Residue replacements in a minibinder against a plant peptidyl-prolyl isomerase

The starting design was a helical minibinder of 82 residues that sat with the end of its first helix, and the loop after it, against a peptidyl-prolyl cis-trans isomerase from Pentapetalae. All structures and binding effects here are model predictions, so experiments might show something different.

Target sequence: MASSASGTQVRASHILIKHEGSRRKASWKDPEGRVIKNTTRDSAISELKAIREDIVSGKAKFEDVASRISDCSSAKRGGDLGPFGRGQMQKPFEETTFSLKVGEISDIVDTDSGVHIILRTG

Starting binder sequence: EELSEEEKVEEKIVDKILDKLEIPLNPKNYKLFIKTAKYFVRKLIKKYGIEAAKAYSLRMIKNMSPQELLKFFDEVYKEMRQ

Here is the predicted structure of the unmutated complex.
């Protein structure tokens, strides 16, 4: 199967860690934002880098970590965002996802939502 | 000024919709989604009252995927726009 999506759509999962700079400082696991508001961007990046290393090394599964840790509601589906095209997501997220091969996990991506790692699934 | 009771309920429902749809939408789509969600919730409250609007909104949020929710609010946007 081709490593990149045909046409204008891709599919991806992600893990989002929000921090004090995020555009919405609340999530399903932190409804009042107590942890988020006390999380610096740098500490969110550091946490996510450690998570990425655990996944890439095989110590953890992306979907399992997403379900426990991600501040995005897609956590309830193992981080799955389903298919999307250009013009829907924030540019750093979009550009990174479209550049990934299917099965590939991105480095840290910084958006107004927070910091992400992205797994392209289609 | 202080929010009305209806505006407070609207804000809470919209917050729950945002919790469901916490995907990395670009700024334009994010702002538009919030505006569209507020429009929808206001219409529900006016048509059915606060308690029915709460119940309907929570059932919708529970039963829809983020993709279904985006498609649903695309249709609401068309209505809002005329």
């Amino acid at each position: 199967m081709a490593s990149s999506a045909s046409g204008t759509q891709v599919r991806a999962s992600h893990i989002l860690i929000k921090h004090e700079g995020s555009r919405r400082k609340a999530s399903w696991k932190d409804p009042e934002g107590r942890v988020i508001k006390n999380t610096t961007r740098d500490s969110a990046i550091s946490e996510l880098k450690a998570i990425r290393e655990d996944i890439v090394s095989g110590k953890a599964k992306f979907e399992d970590v997403a379900s426990r840790i991600s501040d995005c509601s897609s956590a309830k589906r193992g981080g799955d965002l389903g298919p999307f095209g250009r013009g829907q997501m924030q540019k750093p997220f979009e550009e990174t996802t479209f550049s990934l091969k299917v099965g590939e996990i991105s480095d840290i991506v910084d958006t107004d939502s927070g910091v992400h790692i992205i797994l392209r699934t289609g | 000024e202080e929010l009305s009771e209806e505006e407070k309920v609207e804000e809470k429902i919209v917050d729950k919709i945002l919790d469901k749809l916490e995907i990395p939408l670009n700024p334009k789509n994010y702002k538009l989604f919030i505006k569209t969600a507020k429009y929808f919730v206001r219409k529900l409250i006016k048509k059915y009252g606060i308690e029915a609007a709460k119940a309907y909104s929570l059932r919708m949020i529970k039963n829809m995927s983020p993709q279904e929710l985006l498609k649903f609010f695309d249709e609401v946007y068309k209505e809002m726009r005329q």

On one side of the interface, binder Asp15, Asp19 and Glu22 formed salt bridges with target Arg24, and Glu22 also paired with target Lys18. Binder Leu18 lay against target Arg24, and binder Tyr30 against target Arg23. On the other side, binder Ile23 touched target Leu81, while binder Pro24 nestled among target His14, Leu81, Met89, Phe93 and His116 and shared a backbone hydrogen bond with target Gln90. Each mutant was made from the best design so far, the incumbent, and compared with it.

Due to Tyr30Gln, in the second helix, the predicted interaction was undermined. The tyrosine had rested against target Arg23, and with glutamine there the binder could not be placed with confidence. An aromatic ring offers arginine a flat surface that a flexible amide probably could not replace.

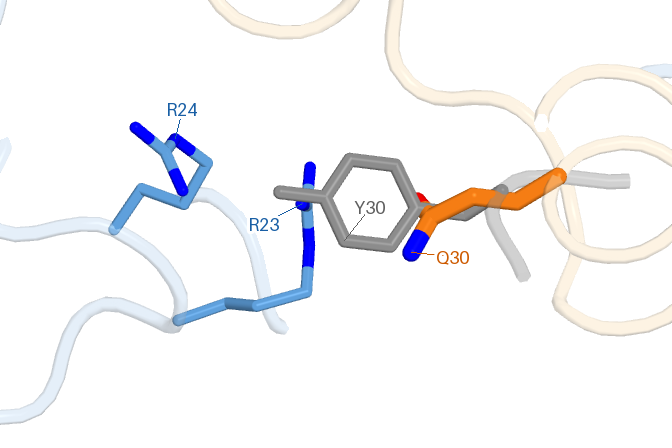
Tyr30Gln, with the old side chain in gray, the new one in orange, and target Arg23 and Arg24 in blue. The close-ups each come from a single predicted structure, whose polar contacts are dashed; some don't hold up in repeat predictions, and the text doesn't count them.

Following Pro24Trp, at the end of the first helix, predicted affinity increased greatly over the starting design, and this mutant became the incumbent. The pose shifted. The tryptophan lay against target Phe84, Gln88 and Met89, while binder Ile23 took over much of the proline's old site, contacting target His14, Leu81, Met89 and Phe93 and making the backbone bond to Gln90. Binder Glu22 gained backbone hydrogen bonds to target Arg23 and Ser113, although binder Asp15, Lys20 and Asn26 gave up hydrogen bonds. The benefit may have come as much from this reseating as from the large indole itself.

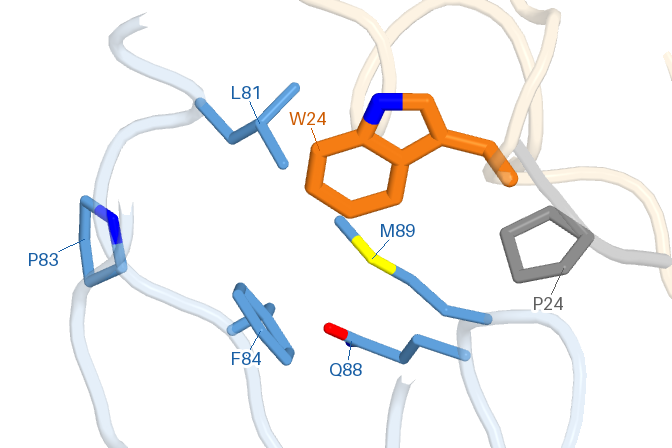
Pro24Trp near target Leu81, Phe84, Gln88 and Met89, with the old binder laid onto the new pose.

Once Glu22Thr/Tyr30Asp was introduced, the binder was predicted to hold the target far more loosely, and no reliable pose emerged. Threonine could not reproduce the glutamate's salt bridges to target Lys18 and Arg24, and aspartate removed the ring beside target Arg23. Either loss could have mattered, and this mutant did not separate them.

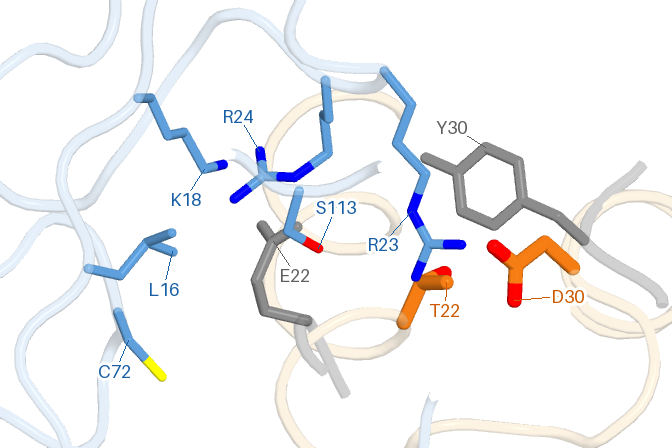
Glu22Thr/Tyr30Asp laid onto the earlier pose, with target Lys18, Arg23, Arg24 and Ser113.

With Leu18Gly/Asn26Tyr, the modelled interaction was weakened. Binder Leu18 had leaned on target Arg24, which glycine hardly reached, while the tyrosine in the binder's loop made fuller contact with target Arg23 than asparagine had. Binder Glu22 also lost its side-chain hold on target Ser113. Glycine both removes packing surface and tends to destabilize helices, making it a plausible cause, but neither replacement was tried alone.

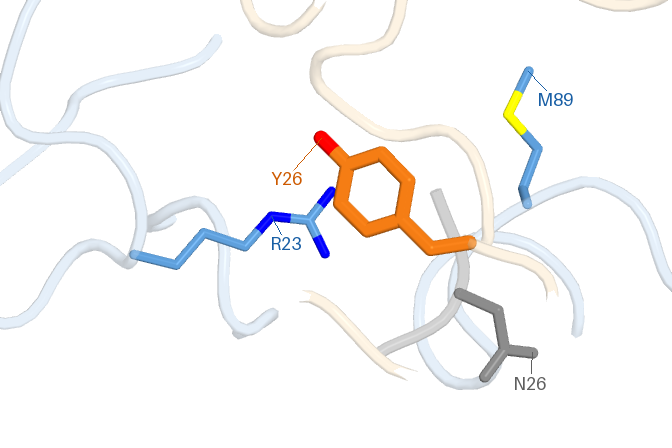
Asn26Tyr beside target Arg23 and Met89.

Following Asp19Thr, computed affinity decreased relative to the incumbent. The aspartate had lain against target Arg24 and formed a salt bridge with it, whereas threonine offered a neutral hydrogen bond. A new contact between binder Trp24 and target Leu81 did not compensate, suggesting that the negative charge was useful here.

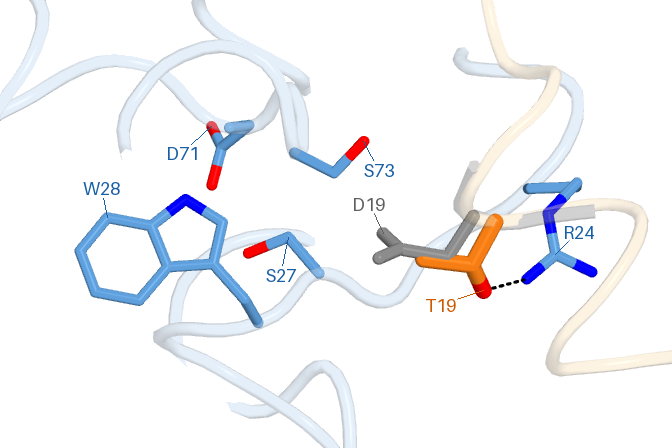
Asp19Thr with target Arg24, Trp28, Asp71 and Ser73.

Once Tyr30Phe was in place, the binder was expected to bind about as before, so the incumbent stayed. Phenylalanine kept the contact with target Arg23 and also reached Arg24. Taken with the glutamine mutant, this suggested that the ring did the work at binder position 30 and the hydroxyl was dispensable.

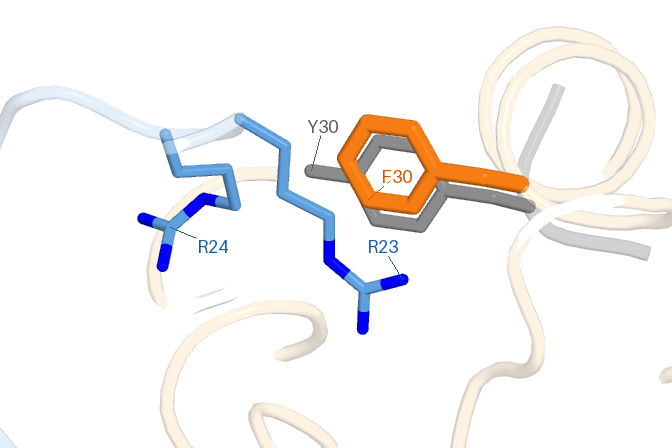
Tyr30Phe beside target Arg23 and Arg24.

With Asp15Leu/Ile23Val, the predicted interaction was essentially undisturbed, and the pair was not kept. Leucine gave up the salt bridge to target Arg24 and only grazed that residue. Valine lost touch with target His14 but retained Leu81, Met89, Phe93 and the backbone bond to Gln90. Unless opposing effects cancelled, neither the charge at binder position 15 nor the extra carbon of isoleucine was essential.

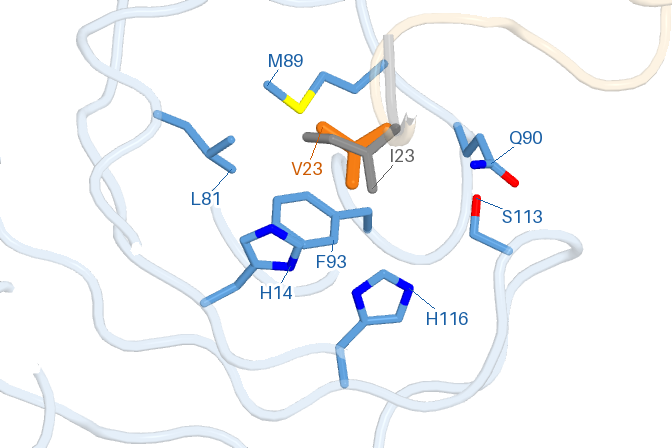
Ile23Val among target His14, Leu81, Met89, Gln90 and Phe93.

After Ile23Lys, predicted affinity fell far below that of the incumbent. The isoleucine had occupied the largely nonpolar pocket formed by target His14, Leu81, Met89 and Phe93, and the lysine mutant had no dependable placement. Burying a long, charged side chain there would probably be costly.

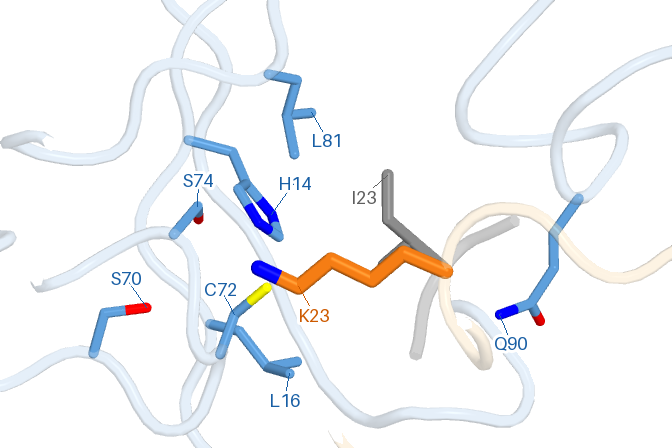
Ile23Lys laid onto the earlier pose, near target His14, Leu16, Cys72 and Leu81.

Once Ile23Trp was made, the modelled binder held the target much more loosely, again without a trustworthy pose. Hydrophobic character was evidently not enough for this pocket. The indole that suited neighbouring binder position 24 was probably too bulky for the space isoleucine had filled.

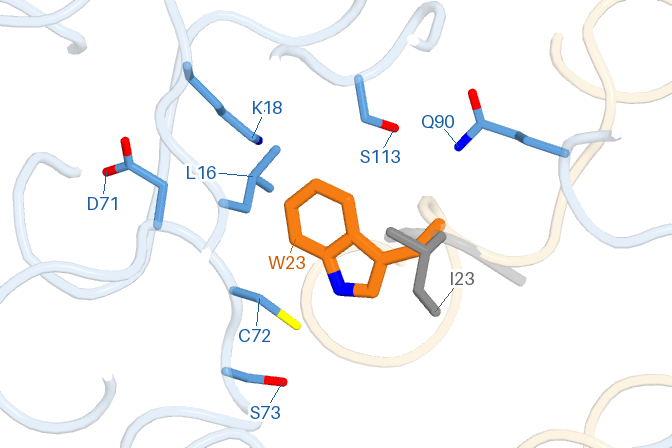
Ile23Trp with target Leu16, Lys18, Cys72, Gln90 and Ser113.

Pro27His left the computed interaction about where it was, and proline was retained. In the binder's second helix, the proline had rested on target Gln90 and Asp112, while histidine made a hydrogen bond to Asp112 instead. Trading packing for a polar contact appeared to be an even exchange.

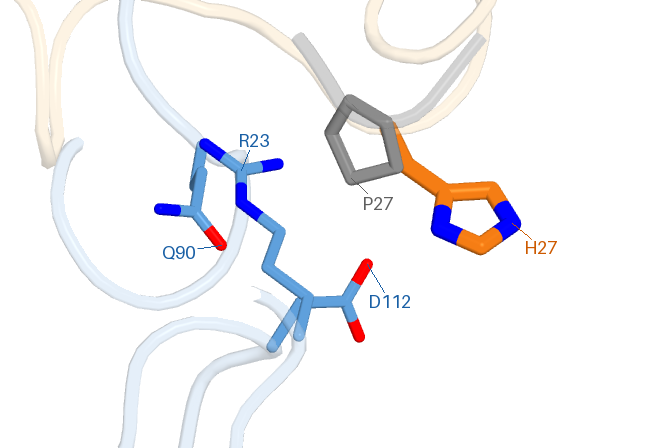
Pro27His near target Arg23, Gln90 and Asp112.

Following Asp19Thr/Glu22Gln, expected affinity dropped steeply against the incumbent, and the binder's position became uncertain. Both acids had paired with target Arg24, and binder Glu22 with target Lys18 as well. Neutralizing them together presumably removed much of the attraction to this basic patch, and the loss exceeded that from Asp19Thr alone.

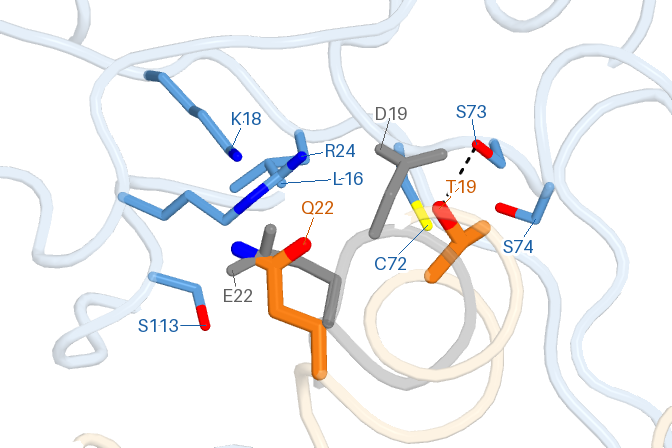
Asp19Thr/Glu22Gln with target Lys18, Arg24, Ser73 and Ser113.

Once Ile23Thr was introduced, the binder was predicted to bind much as before, and the incumbent stood. Threonine kept the backbone bond to target Gln90 but lost the isoleucine's pocket contacts, while binder Asp15 picked up a backbone hydrogen bond to target Arg24. Like valine and isoleucine, threonine is compact and branched at the beta carbon, so size and shape may have counted for more here than extensive nonpolar contact.

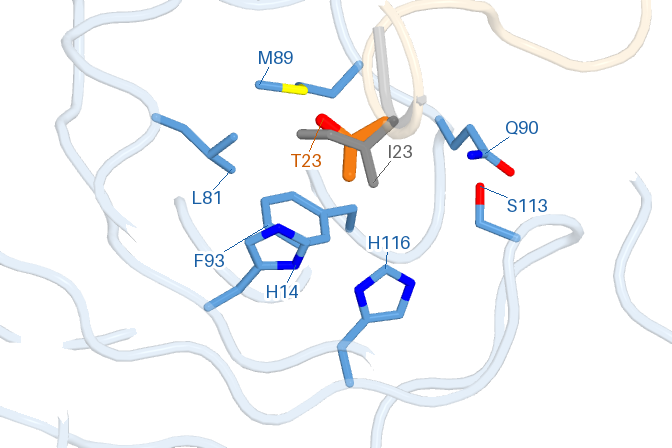
Ile23Thr among target His14, Leu81, Met89, Gln90 and Phe93.

Due to Asp15Glu/Ile23Tyr, the predicted interaction was severely undermined, leaving no credible pose to inspect. Glutamate preserved the charge that had paired with target Arg24, whereas tyrosine brought a large ring to the pocket position. The earlier lysine and tryptophan results made tyrosine the likelier cause, though it was not isolated.

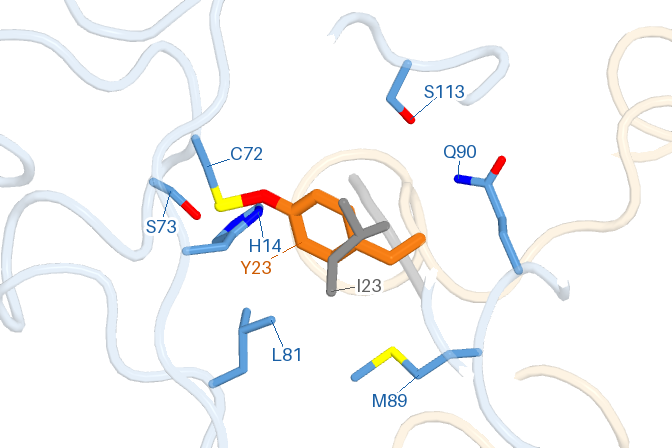
Ile23Tyr with target His14, Cys72, Leu81, Met89 and Gln90.

Following Glu22Gln alone, modelled affinity decreased sharply from the incumbent's. Glutamine kept the backbone hydrogen bonds to target Arg23 and Ser113, hydrogen bonded to target Lys18 and the backbone of Asp71, and touched Cys72. The salt bridges to target Lys18 and Arg24 were gone, however, as was the side-chain bond to Ser113. Since the two side chains are almost the same size, the result pointed strongly to charge.

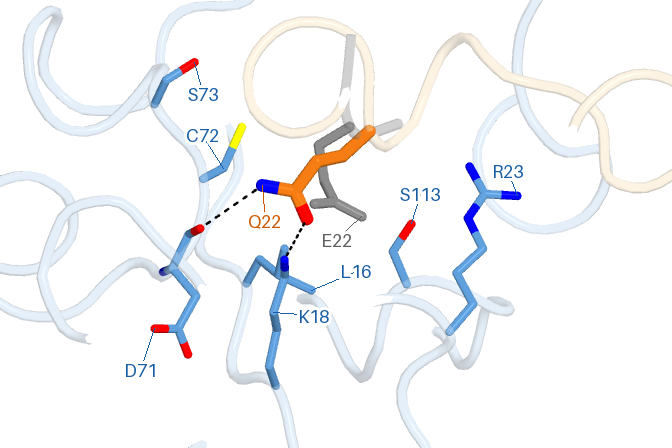
Glu22Gln with target Lys18, Arg23, Asp71, Cys72 and Ser113.

Once Asp19Lys was in place, the binder was expected to bind far more weakly. Lysine still lay along target Arg24, but it set a positive charge where a salt bridge had been, and binder Glu22 lost its side-chain contacts with target Ser113. The order at binder position 19, acid ahead of neutral ahead of basic, fitted a simple electrostatic explanation.

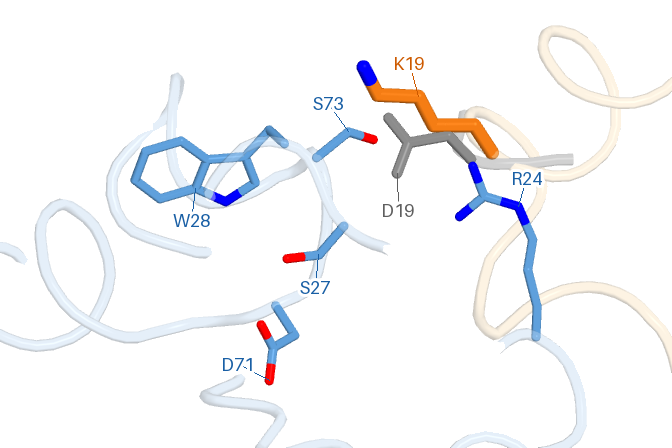
Asp19Lys with target Arg24, Trp28, Asp71 and Ser73.

Owing to Glu22Gly, the computed interaction was greatly weakened, and no convincing pose was found. Glycine removed the whole side chain that had lain against target Leu16, Lys18 and Ser113 and bridged Lys18 and Arg24. It may also have loosened the end of the helix.

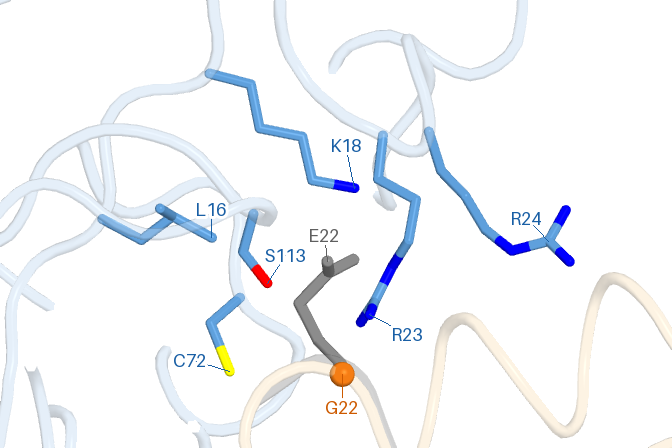
Glu22Gly with target Leu16, Lys18, Arg24 and Ser113.

Following Asp15Asn/Ile23Val, predicted affinity increased, and this mutant became the incumbent, carrying both replacements alongside Trp24. Asparagine only brushed target Arg24, giving up the salt bridge, while valine contacted target Met89 and Phe93 and kept the backbone bond to Gln90. These contacts did not explain the gain. Asp15Leu/Ile23Val had made no clear difference, which suggested that asparagine was preferable to leucine at binder position 15, but whether it needed the valine remained unknown.

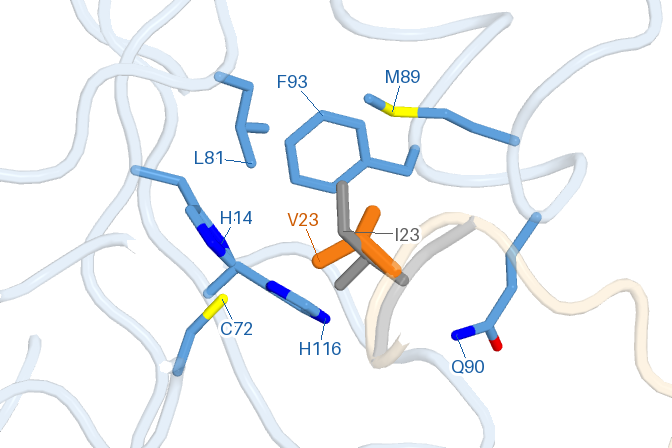
Ile23Val with target His14, Leu81, Met89, Gln90, Phe93 and His116.

Once Glu22Asp/Trp24Phe was introduced, the binder was predicted to bind more loosely than the new incumbent. Aspartate paired with target Arg23 in place of Lys18 and Arg24. Phenylalanine touched target Leu81 and Met89, leaving the tryptophan's contacts with Phe84 and Gln88 behind. Binder Val23 lost its backbone bond to target Gln90, and new hydrogen bonds from binder Asn15 to target Arg24 apparently did not make up the difference.

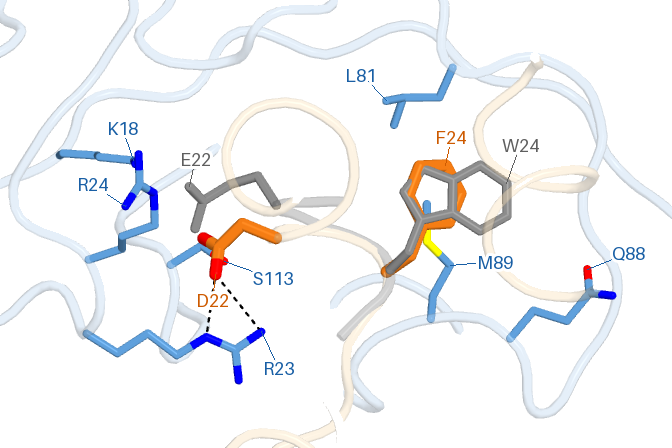
Glu22Asp/Trp24Phe with target Lys18, Arg23, Arg24, Leu81, Gln88 and Met89.

Due to Glu22Asp alone, the modelled interaction was also undermined. The shorter acid formed salt bridges with target Lys18 and Arg23 but lost the one to Arg24, along with its bonds to Ser113. Binder Val23 again lost its contact with target Met89 and its backbone bond to Gln90, so those changes did not require Trp24Phe. Glutamate's extra reach probably let the binder engage the basic patch and the pocket at once.

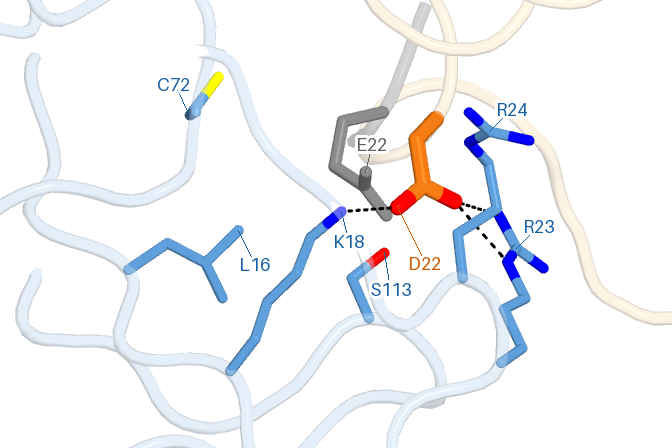
Glu22Asp with target Lys18, Arg23, Arg24 and Ser113.

The best design overall was Asp15Asn/Ile23Val/Pro24Trp, which had a confidently modelled interface and was predicted to bind far better than the starting design.

Final binder sequence: EELSEEEKVEEKIVNKILDKLEVWLNPKNYKLFIKTAKYFVRKLIKKYGIEAAKAYSLRMIKNMSPQELLKFFDEVYKEMRQ

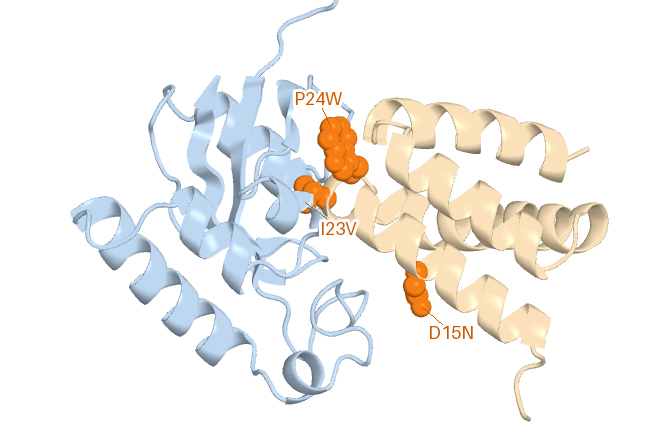
The whole final complex, with the target in pale blue, the binder in pale orange, and the side chains changed by Asp15Asn/Ile23Val/Pro24Trp as orange spheres.

Against this target, the predictions favored a binder with acids facing the basic patch and a compact residue followed by a large aromatic at the end of the first helix. Binder position 22 needed glutamate, apparently for both its charge and its reach to target Lys18 and Arg24, and position 19 did best as aspartate beside target Arg24. Tryptophan at binder position 24, lying on target Phe84, Gln88 and Met89, gave the largest gain. Binder position 23 accepted valine, isoleucine or threonine, each with its backbone bonded to target Gln90, and position 30 preferred an aromatic ring against target Arg23. Binder position 15 did not need a charge and did best as asparagine alongside Val23, while position 27 took proline or histidine. The predictions argued against bulky or positively charged residues at binder position 23, neutralizing or shortening Glu22, removing or reversing the charge of Asp19, losing the ring at position 30 and, less certainly, replacing Leu18 with glycine.